Engineer: The target is a DUF3768 domain-containing protein from Mesorhizobium.

Target sequence: MTCLTERVGRQSAADRTARIRTLNDQLRQTGTGGRMVMTAGVAALPAQELGAILLAIANFDAFDEDNDPWGQHDCALLHVGDRQLFFKIDYYDRALLNLSPDASDPAVTIRVMTVMLPEEY

Starting minibinder sequence: MKKLKGVEVVIYNKKGNLILILDPASHEAELSEDGKYIRVKKKDSDEWKEFYREDGYRIVIIEV

Predicted structure:
């Protein structure tokens, strides 16, 4: 490992982060490019509220350095009416057993967004 | 720094809002020797991020 390797890695890491962010935004905004799941607490909500929740998640844009320090847009807390929701995107390998070997590459990644209630934590 | 193994790290900001859930499969975490701050990174990132208790962060460490 050398300093040159680290400098090239930082440039590649920034480009990789931007690709991950784009893929995460696509899943969140359009429901494509991954799987969307709900915890039992969220799934029990009325269908009209679930529709409003998915729309609010798709329109969410309040990422900042506090809630999104790596810039991947992979999780956030949001409000829908008086209710707080949290979403989190995880990157699995194609077997759904381990971390994806490359979260920026859809060919080796299954991207899963989970919508949950913050009080479940 | 003390490396944390097999833990989930949950971080709440100074307003009490949940901001991060960090699992050991995709993240690395190290706690300062005096316990005043934690540093965390995604395994696929070169960037460590630091969260200090004196800045109002609540840091919950859960063994899994």
């Amino acid at each position: 490992m050398t300093c040159l390797t680290e400098r090239v890695g930082r440039q590649s890491a920034a480009d990789r982060t931007a690709r991950i962010r784009t893929l995460n935004d696509q899943l969140r905004q359009t429901g494509t490019g991954g799987r969307m799941v709900m915890t039992a607490g969220v799934a029990a909500l009325p269908a009209q509220e679930l529709g409003a929740i998915l729309l609010a998640i798709a329109n969410f844009d309040a990422f900042d350095e506090d809630n999104d320090p790596w810039g991947q847009h992979d999780c956030a807390l949001l409000h829908v009416g008086d209710r707080q929701l949290f979403f989190k995107i995880d990157y699995y390998d194609r077997a759904l057993l381990n971390l994806s070997p490359d979260a920026s590459d859809p060919a080796v990644t299954i991207r899963v967004m989970t919508v949950m209630l913050p009080e479940e934590y | 720094m003390k490396k944390l193994k097999g833990v989930e790290v949950v971080i709440y900001n100074k307003k009490g809002n949940l901001i991060l859930i960090l699992d050991p499969a995709s993240h690395e975490a190290e706690l300062s020797e005096d316990g005043k701050y934690i540093r965390v990174k995604k395994k696929d990132s070169d960037e460590w991020k630091e969260f200090y208790r004196e800045d109002g962060y609540r840091i919950v460490i859960i063994e899994v």

Analyst: Every structure and outcome here is a computed prediction, and none is a measurement.

Engineer: How does a variant with H27Y and K42Y compare with the starting design?

Analyst: It probably underperforms by a wide margin. The binder's His27 only grazes target Trp70, whereas Tyr27 lies against it and hydrogen-bonds to target Asp74. Binder Tyr42 keeps the lysine's contacts with target Trp70 and Gln72, but trades a salt bridge to Asp74 for hydrogen bonds to Gln72 and Asp74. Binder Ile19 and Leu22 also lose their packing against target Asp66 and Trp70, respectively. The missing charge pair is a plausible cost, though this variant cannot separate the mutations.

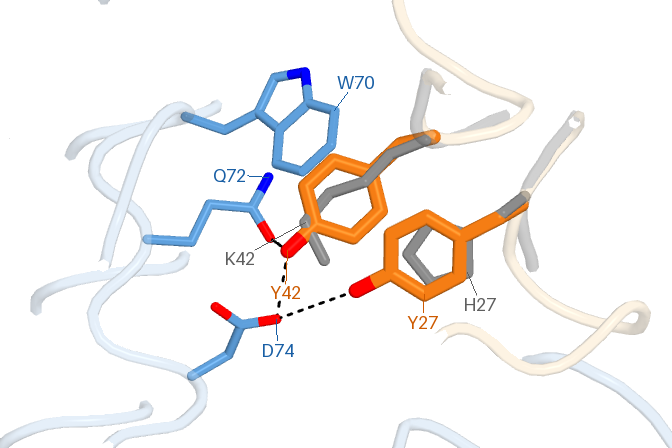
H27Y and K42Y are shown with old side chains in gray, new ones in orange, and target Trp70, Gln72 and Asp74 in blue. In every panel, a dashed line is a polar contact in that particular model; the description keeps to bonds found in a majority of the models.

Engineer: Is L20H likely to make the starting binder stickier toward the target?

Analyst: No, predicted binding is about the same, so the starting design stays. Leu20, in the binder's second strand, rests against target loop residues Pro69 and Trp70. Histidine meets Asn67 and Pro69 instead, and binder Leu22 loses its hold on Trp70. The new contact may roughly offset those losses.

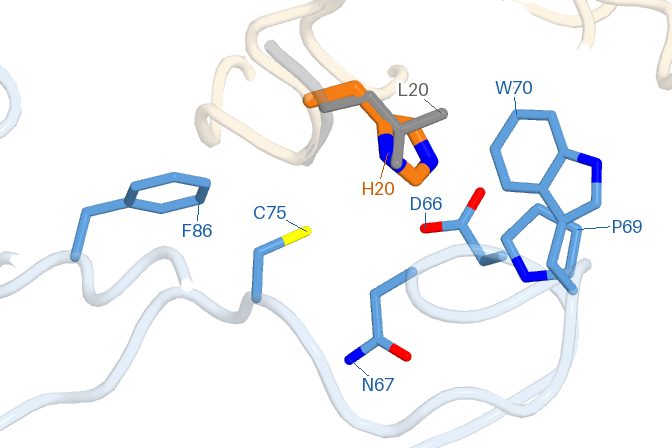
L20H is shown with target Asp66, Asn67, Pro69, Trp70, Cys75 and Phe86.

Engineer: Would E8D be expected to raise or lower binding relative to the start?

Analyst: Raise it, according to the prediction, and this variant becomes the best design so far. Position 8 is in the binder's first strand, and aspartate keeps its negative charge on a shorter side chain. Both residues only brush target Tyr121, so the contacts do not explain the gain.

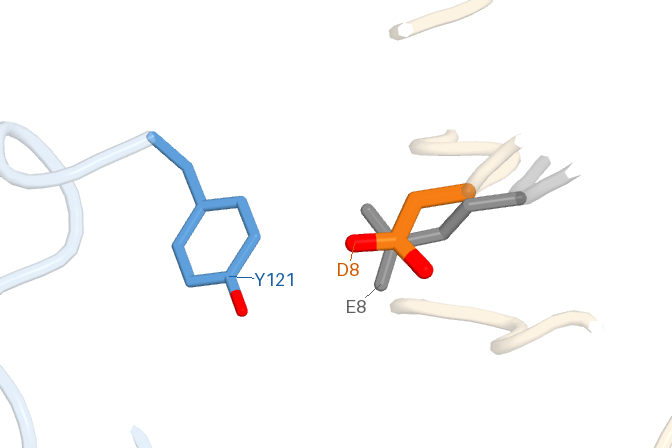
E8D is shown with target Tyr121.

Engineer: With Asp8 in place, can I order L20H plus K42R without worrying about losing binding?

Analyst: No, binding is predicted to drop. Binder Leu20 here rests on target Pro69; histidine keeps that contact, reaches target Asn67 and hydrogen-bonds to the backbone of target Asp66. Binder Arg42 preserves the salt bridge to target Asp74 and the packing against Trp70 and Gln72, adding a hydrogen bond to Gln72. However, binder Ile19 no longer packs against Asp66, nor Leu22 against Trp70. Those losses may outweigh the new bonds, but neither mutation can be singled out.

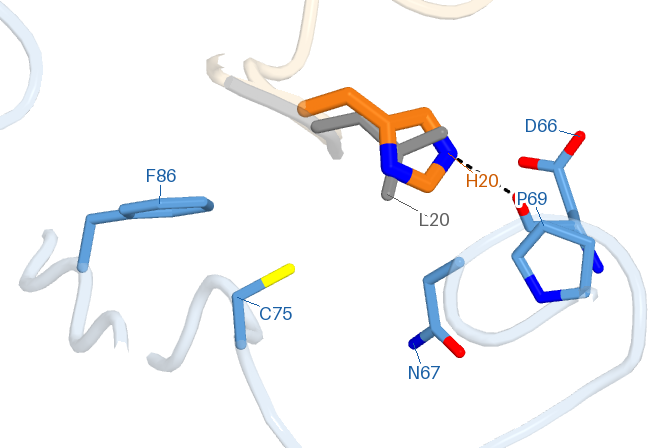
L20H is shown with target Asp66, Asn67, Pro69, Cys75 and Phe86.

Engineer: Up, down, or flat: binding after L4R and D8Y?

Analyst: Sharply down in the prediction. The binder's loop residue Leu4 has no consistent target contact, and its Asp8 only skims target Tyr121. The variant cannot be placed reliably on the target, so there are no new contacts to interpret and the cause stays open.

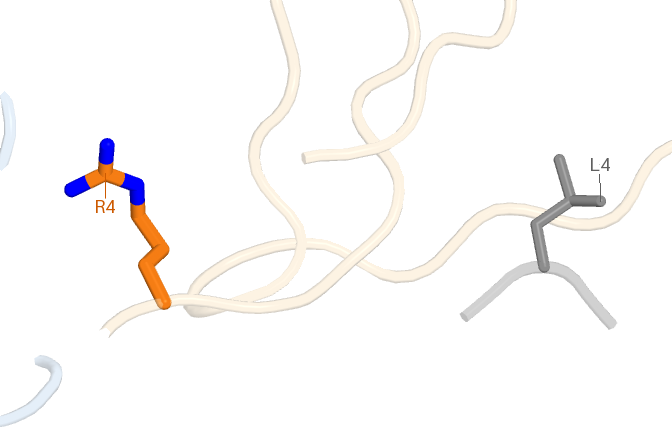
L4R is shown with the variant laid onto the earlier design's pose, with no target residue close enough to draw.

Engineer: Evaluate V40E against the best design so far.

Analyst: It probably performs far worse. Val40, in the binder's fourth strand, sits against target Trp70. With glutamate there, the prediction finds no dependable binding arrangement. A reasonable inference is that this spot suits a small hydrophobic side chain, since a carboxylate is costly to pull out of water and press against an aromatic ring.

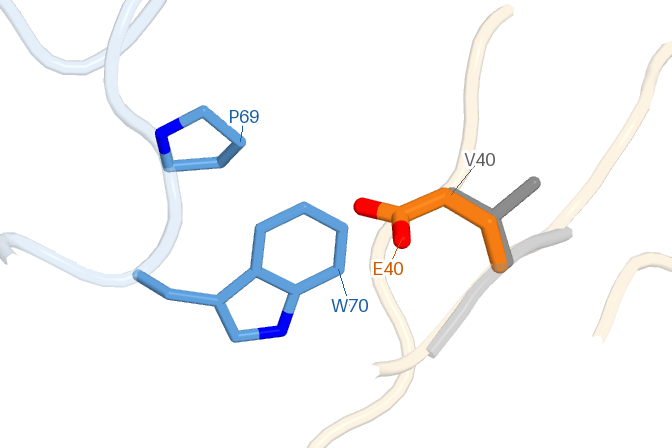
V40E is shown with target Pro69 and Trp70, with the variant laid onto the earlier design's pose.

Engineer: Is I21V likely to make the binder stickier?

Analyst: No, it is predicted to be much less sticky. Ile21, in the binder's second strand, nestles against target Phe86, Lys88 and Tyr121. Valine reaches the same residues, so no lost partner explains the drop. Being one carbon smaller, it may fill the space between them less completely.

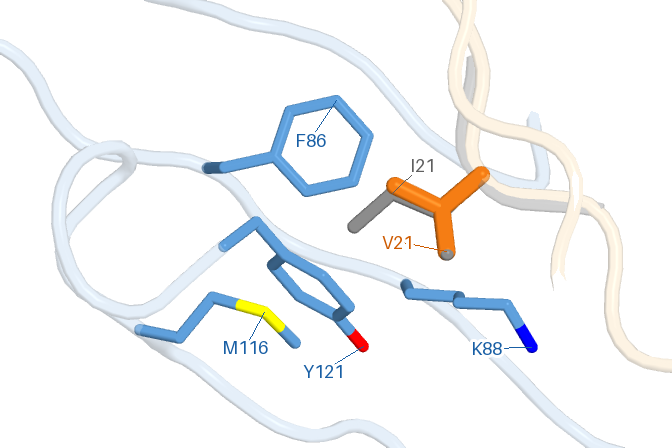
I21V is shown with target Phe86, Lys88, Met116 and Tyr121.

Engineer: Relative to the best design so far, would L22F raise or lower binding?

Analyst: It is expected to lower it greatly. Leu22, next along that binder strand, leans on target Trp70. The phenylalanine variant has no trustworthy placement, leaving its contacts unknown. Aromatic rings can pair well, but this larger, stiffer side chain may not fit where leucine does.

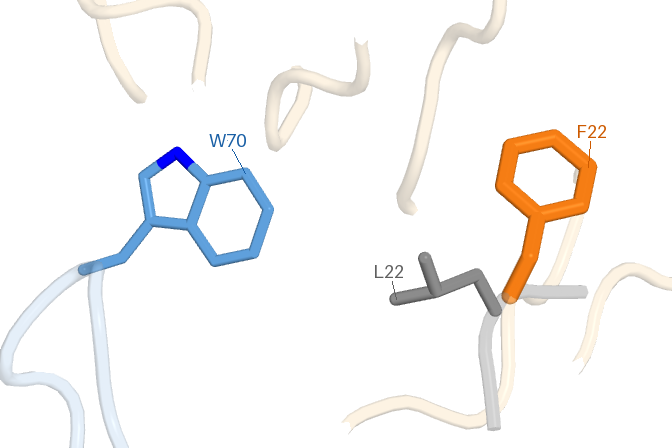
L22F is shown with target Trp70.

Engineer: Can I order L22I without risking binding?

Analyst: No, predicted binding drops, although less than with phenylalanine. Binder Ile22 scarcely reaches target Trp70, which leucine packs against. Isoleucine has the same mass but branches closer to the backbone. Together, the variants at this position suggest that leucine's shape matters as well as its hydrophobicity.

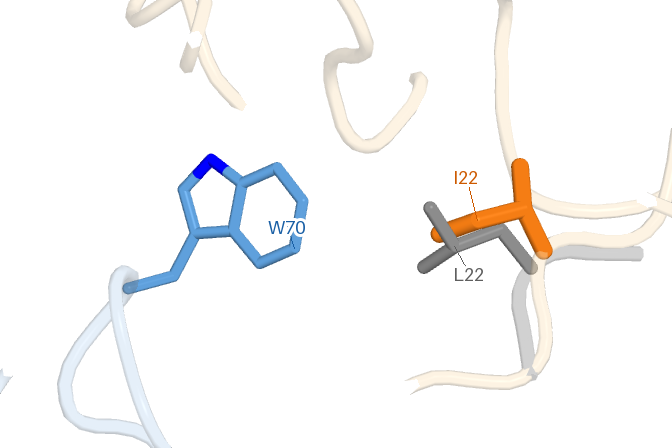
L22I is shown with target Trp70.

Engineer: Is binding up, down, or flat after K41R?

Analyst: Predicted to be down, by a lot. Lys41, in the binder's fourth strand, makes only glancing contact with target Trp70, and so does arginine. The positive charge is preserved too. The contacts offer no explanation for this result.

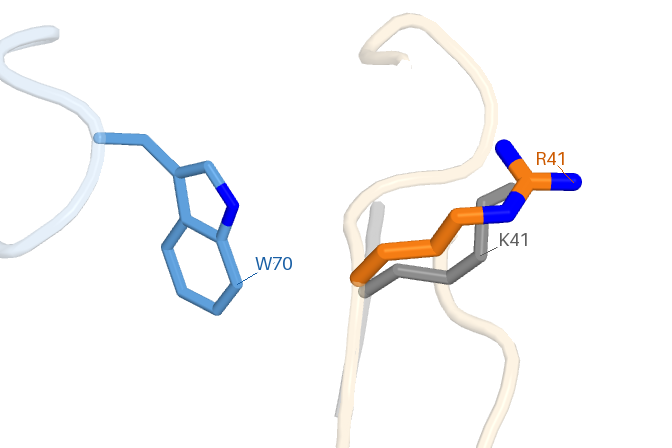
K41R is shown with target Trp70.

Engineer: How does I19L compare with the best design so far?

Analyst: It probably outperforms it, and I19L is carried forward alongside E8D. In the binder's second strand, both isoleucine and leucine lie against target loop residues Asp66 and Asn67. Moving the branch farther from the backbone may improve the fit, but the unchanged partners leave that uncertain.

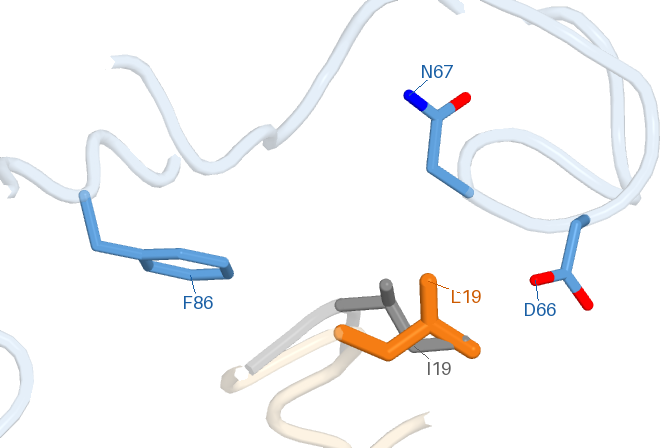
I19L is shown with target Asp66, Asn67 and Phe86.

Engineer: Are N13D and S26K together likely to make that design stickier?

Analyst: No, the modelled binder is far less sticky. Both positions are in binder loops. Asn13 by now just brushes target Asp66, and Asp13 has no lasting contact. Binder Ser26 lightly touches target Asp90 and Leu99, while Lys26 forms salt bridges with target Asp74 and Asp90, hydrogen-bonds to the target backbone at Ile89 and rests on target Tyr91.

However, Lys26 also approaches the target's positive Lys88. Elsewhere, binder Lys43 loses its packing with target Leu99, and binder Asp44 loses its salt bridge to target Arg16. Repulsion and those losses may outweigh the additions, though N13D could also contribute.

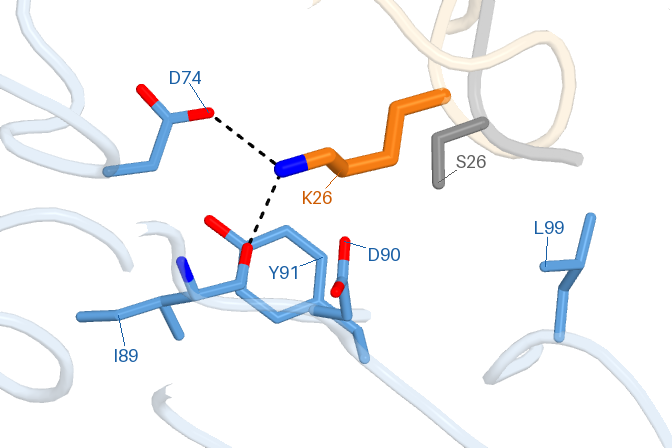
S26K is shown with target Asp74, Ile89, Asp90, Tyr91 and Leu99.

Engineer: On the design carrying E8D and I19L, would L20H alone raise or lower binding?

Analyst: Lower it, the prediction says. Binder His20 keeps leucine's contact with target Pro69, adds target Asn67 and hydrogen-bonds to the backbone of target Asp66. Those additions may not repay the cost of partly burying a polar ring. The same mutation is about neutral in the starting design, so its effect appears to depend on the surrounding sequence.

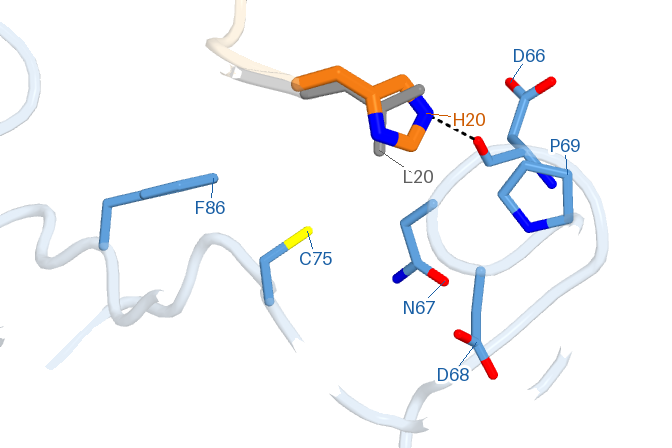
L20H is shown with target Asp66, Asn67, Asp68, Pro69, Cys75 and Phe86.

Engineer: Can I order N17K with L20H and expect to keep binding?

Analyst: No, expect a large drop in predicted binding. The binder's loop residue Asn17 sits against target Leu77 and hydrogen-bonds to target Gln84. Lysine keeps the packing but loses the bond. Binder His20 again adds target Asn67 and the Asp66 backbone to the Pro69 contact. Since this fares worse than L20H alone on the same design, N17K seems to add a penalty, perhaps through the missing bond to Gln84.

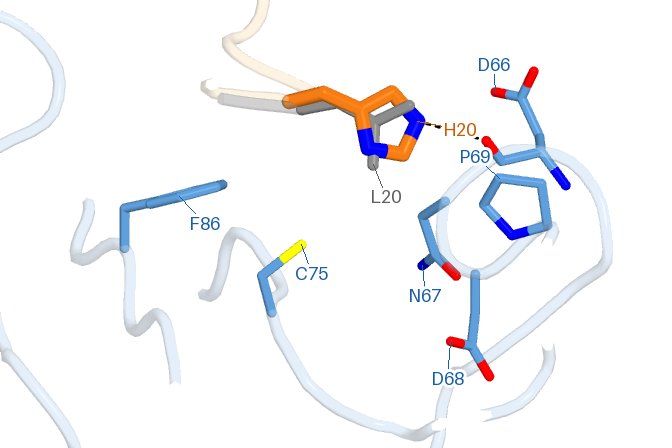
L20H is shown among target Asp66, Asn67, Asp68, Pro69, Cys75 and Phe86.

Engineer: Up, down, or flat for K49Q?

Analyst: Computed binding is steeply down. Lys49, in the binder's fifth strand, lies along target Pro69 and Trp70 and hydrogen-bonds to the Pro69 backbone. Glutamine retains the packing without that bond, and binder Tyr57 loses both its hydrogen bond and its packing with target Asp66. Lysine's reach and charged tip may help seat the binder along this target loop.

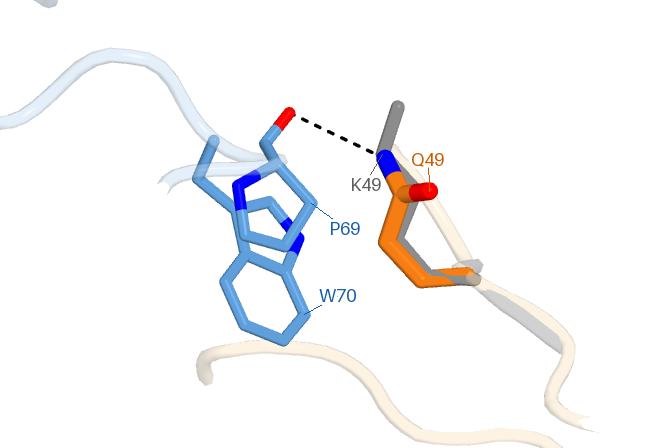
K49Q is shown with target Pro69 and Trp70.

Engineer: Evaluate N17D with A25M against the best design so far.

Analyst: The variant probably does better, and both mutations are kept. Binder Asp17 preserves asparagine's packing with target Leu77 and its hydrogen bond to target Gln84. In another binder loop, Ala25 hardly reaches target Leu99, whereas the long, flexible methionine settles against target Tyr92, Asn98 and Leu99. Binder Asp8 also gains a hydrogen bond to target Tyr121, and binder Asp23 gains packing against target Lys88. Methionine's broader contact is a plausible explanation, but neither mutation appears alone, so the credit belongs to the pair.

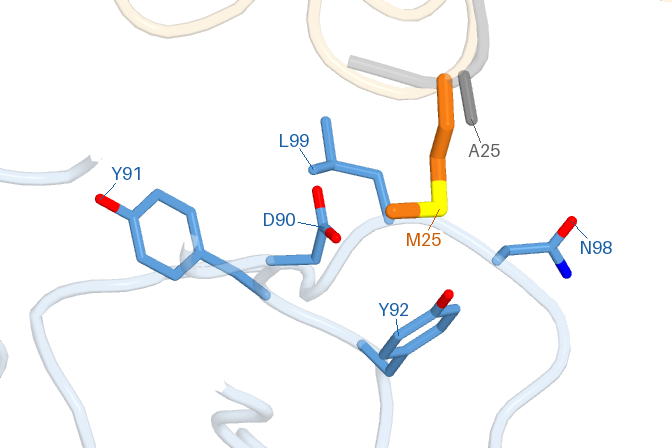
A25M is shown with target Asp90, Tyr91, Tyr92, Asn98 and Leu99.

Engineer: Is K42Y by itself likely to make that design stickier?

Analyst: No, it is predicted to be far less sticky and is not kept. Binder Tyr42 still lies against target Trp70 and Gln72, but hydrogen bonds to Gln72 and Asp74 replace lysine's salt bridge to Asp74. Binder Glu47 gains packing with Trp70. Meanwhile, the hydrogen bonds from binder Asp8 to target Tyr121 and from binder Asp17 to target Gln84 disappear, as does binder Asp23's packing with target Lys88. Both variants containing Tyr42 fare badly, suggesting that a bulky, neutral ring is a poor substitute for lysine here.

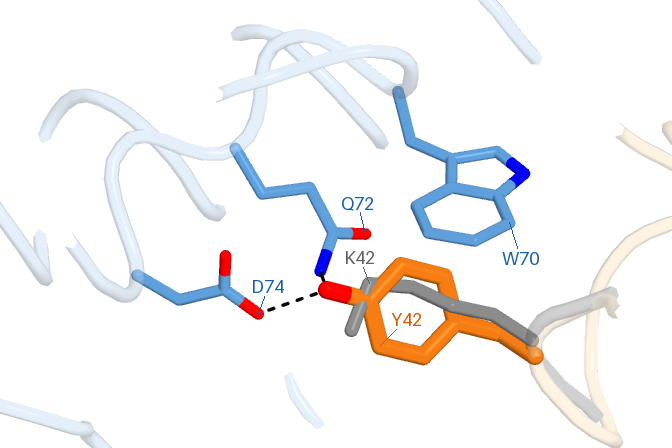
K42Y is shown with target Trp70, Gln72 and Asp74.

Engineer: Which design is best overall?

Analyst: The one carrying E8D, N17D, I19L and A25M. It is predicted to bind far better than the start, and its interface is modelled with confidence.

Final sequence: MKKLKGVDVVIYNKKGDLLLILDPMSHEAELSEDGKYIRVKKKDSDEWKEFYREDGYRIVIIEV

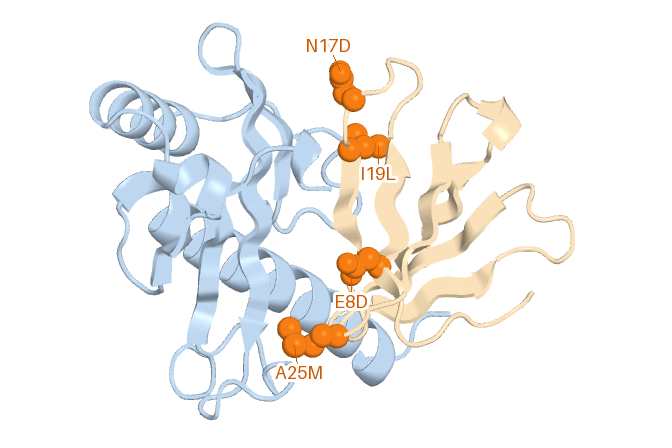
The whole final complex is shown with the target in pale blue, the binder in pale orange, and side chains that differ from the start as orange spheres.

Engineer: What does this target want from a binder?

Analyst: The predictions favor a hydrophobic binder strand with closely matched shapes: Leu19 against target Asp66 and Asn67, Leu20 against Pro69, Ile21 against Phe86, Lys88 and Tyr121, and Leu22 against Trp70, which binder Val40 also meets.

Around that strand, they favor binder Lys42 paired with target Asp74, binder Lys49 bonded to the target's Pro69 backbone, and a residue at binder position 17 that can hydrogen-bond to target Gln84. Aspartate is preferred to glutamate at binder position 8. Binder Met25, favored together with Asp17, extends the interface to target Tyr92, Asn98 and Leu99. The best design also retains salt bridges from binder Asp23 and Asp44 to target Lys88 and Arg16, although no variant mutates those positions.

The predictions disfavor a negative charge at binder position 40, a smaller side chain at 21, a bulkier or differently branched one at 22, tyrosine at 42, glutamine at 49 and, for unclear reasons, arginine at 41. Histidine at 20 is neutral at best. Overall, they favor adding contact while preserving the existing packing and charge pairs, since extra polar bonds repeatedly fail to improve variants that give those up.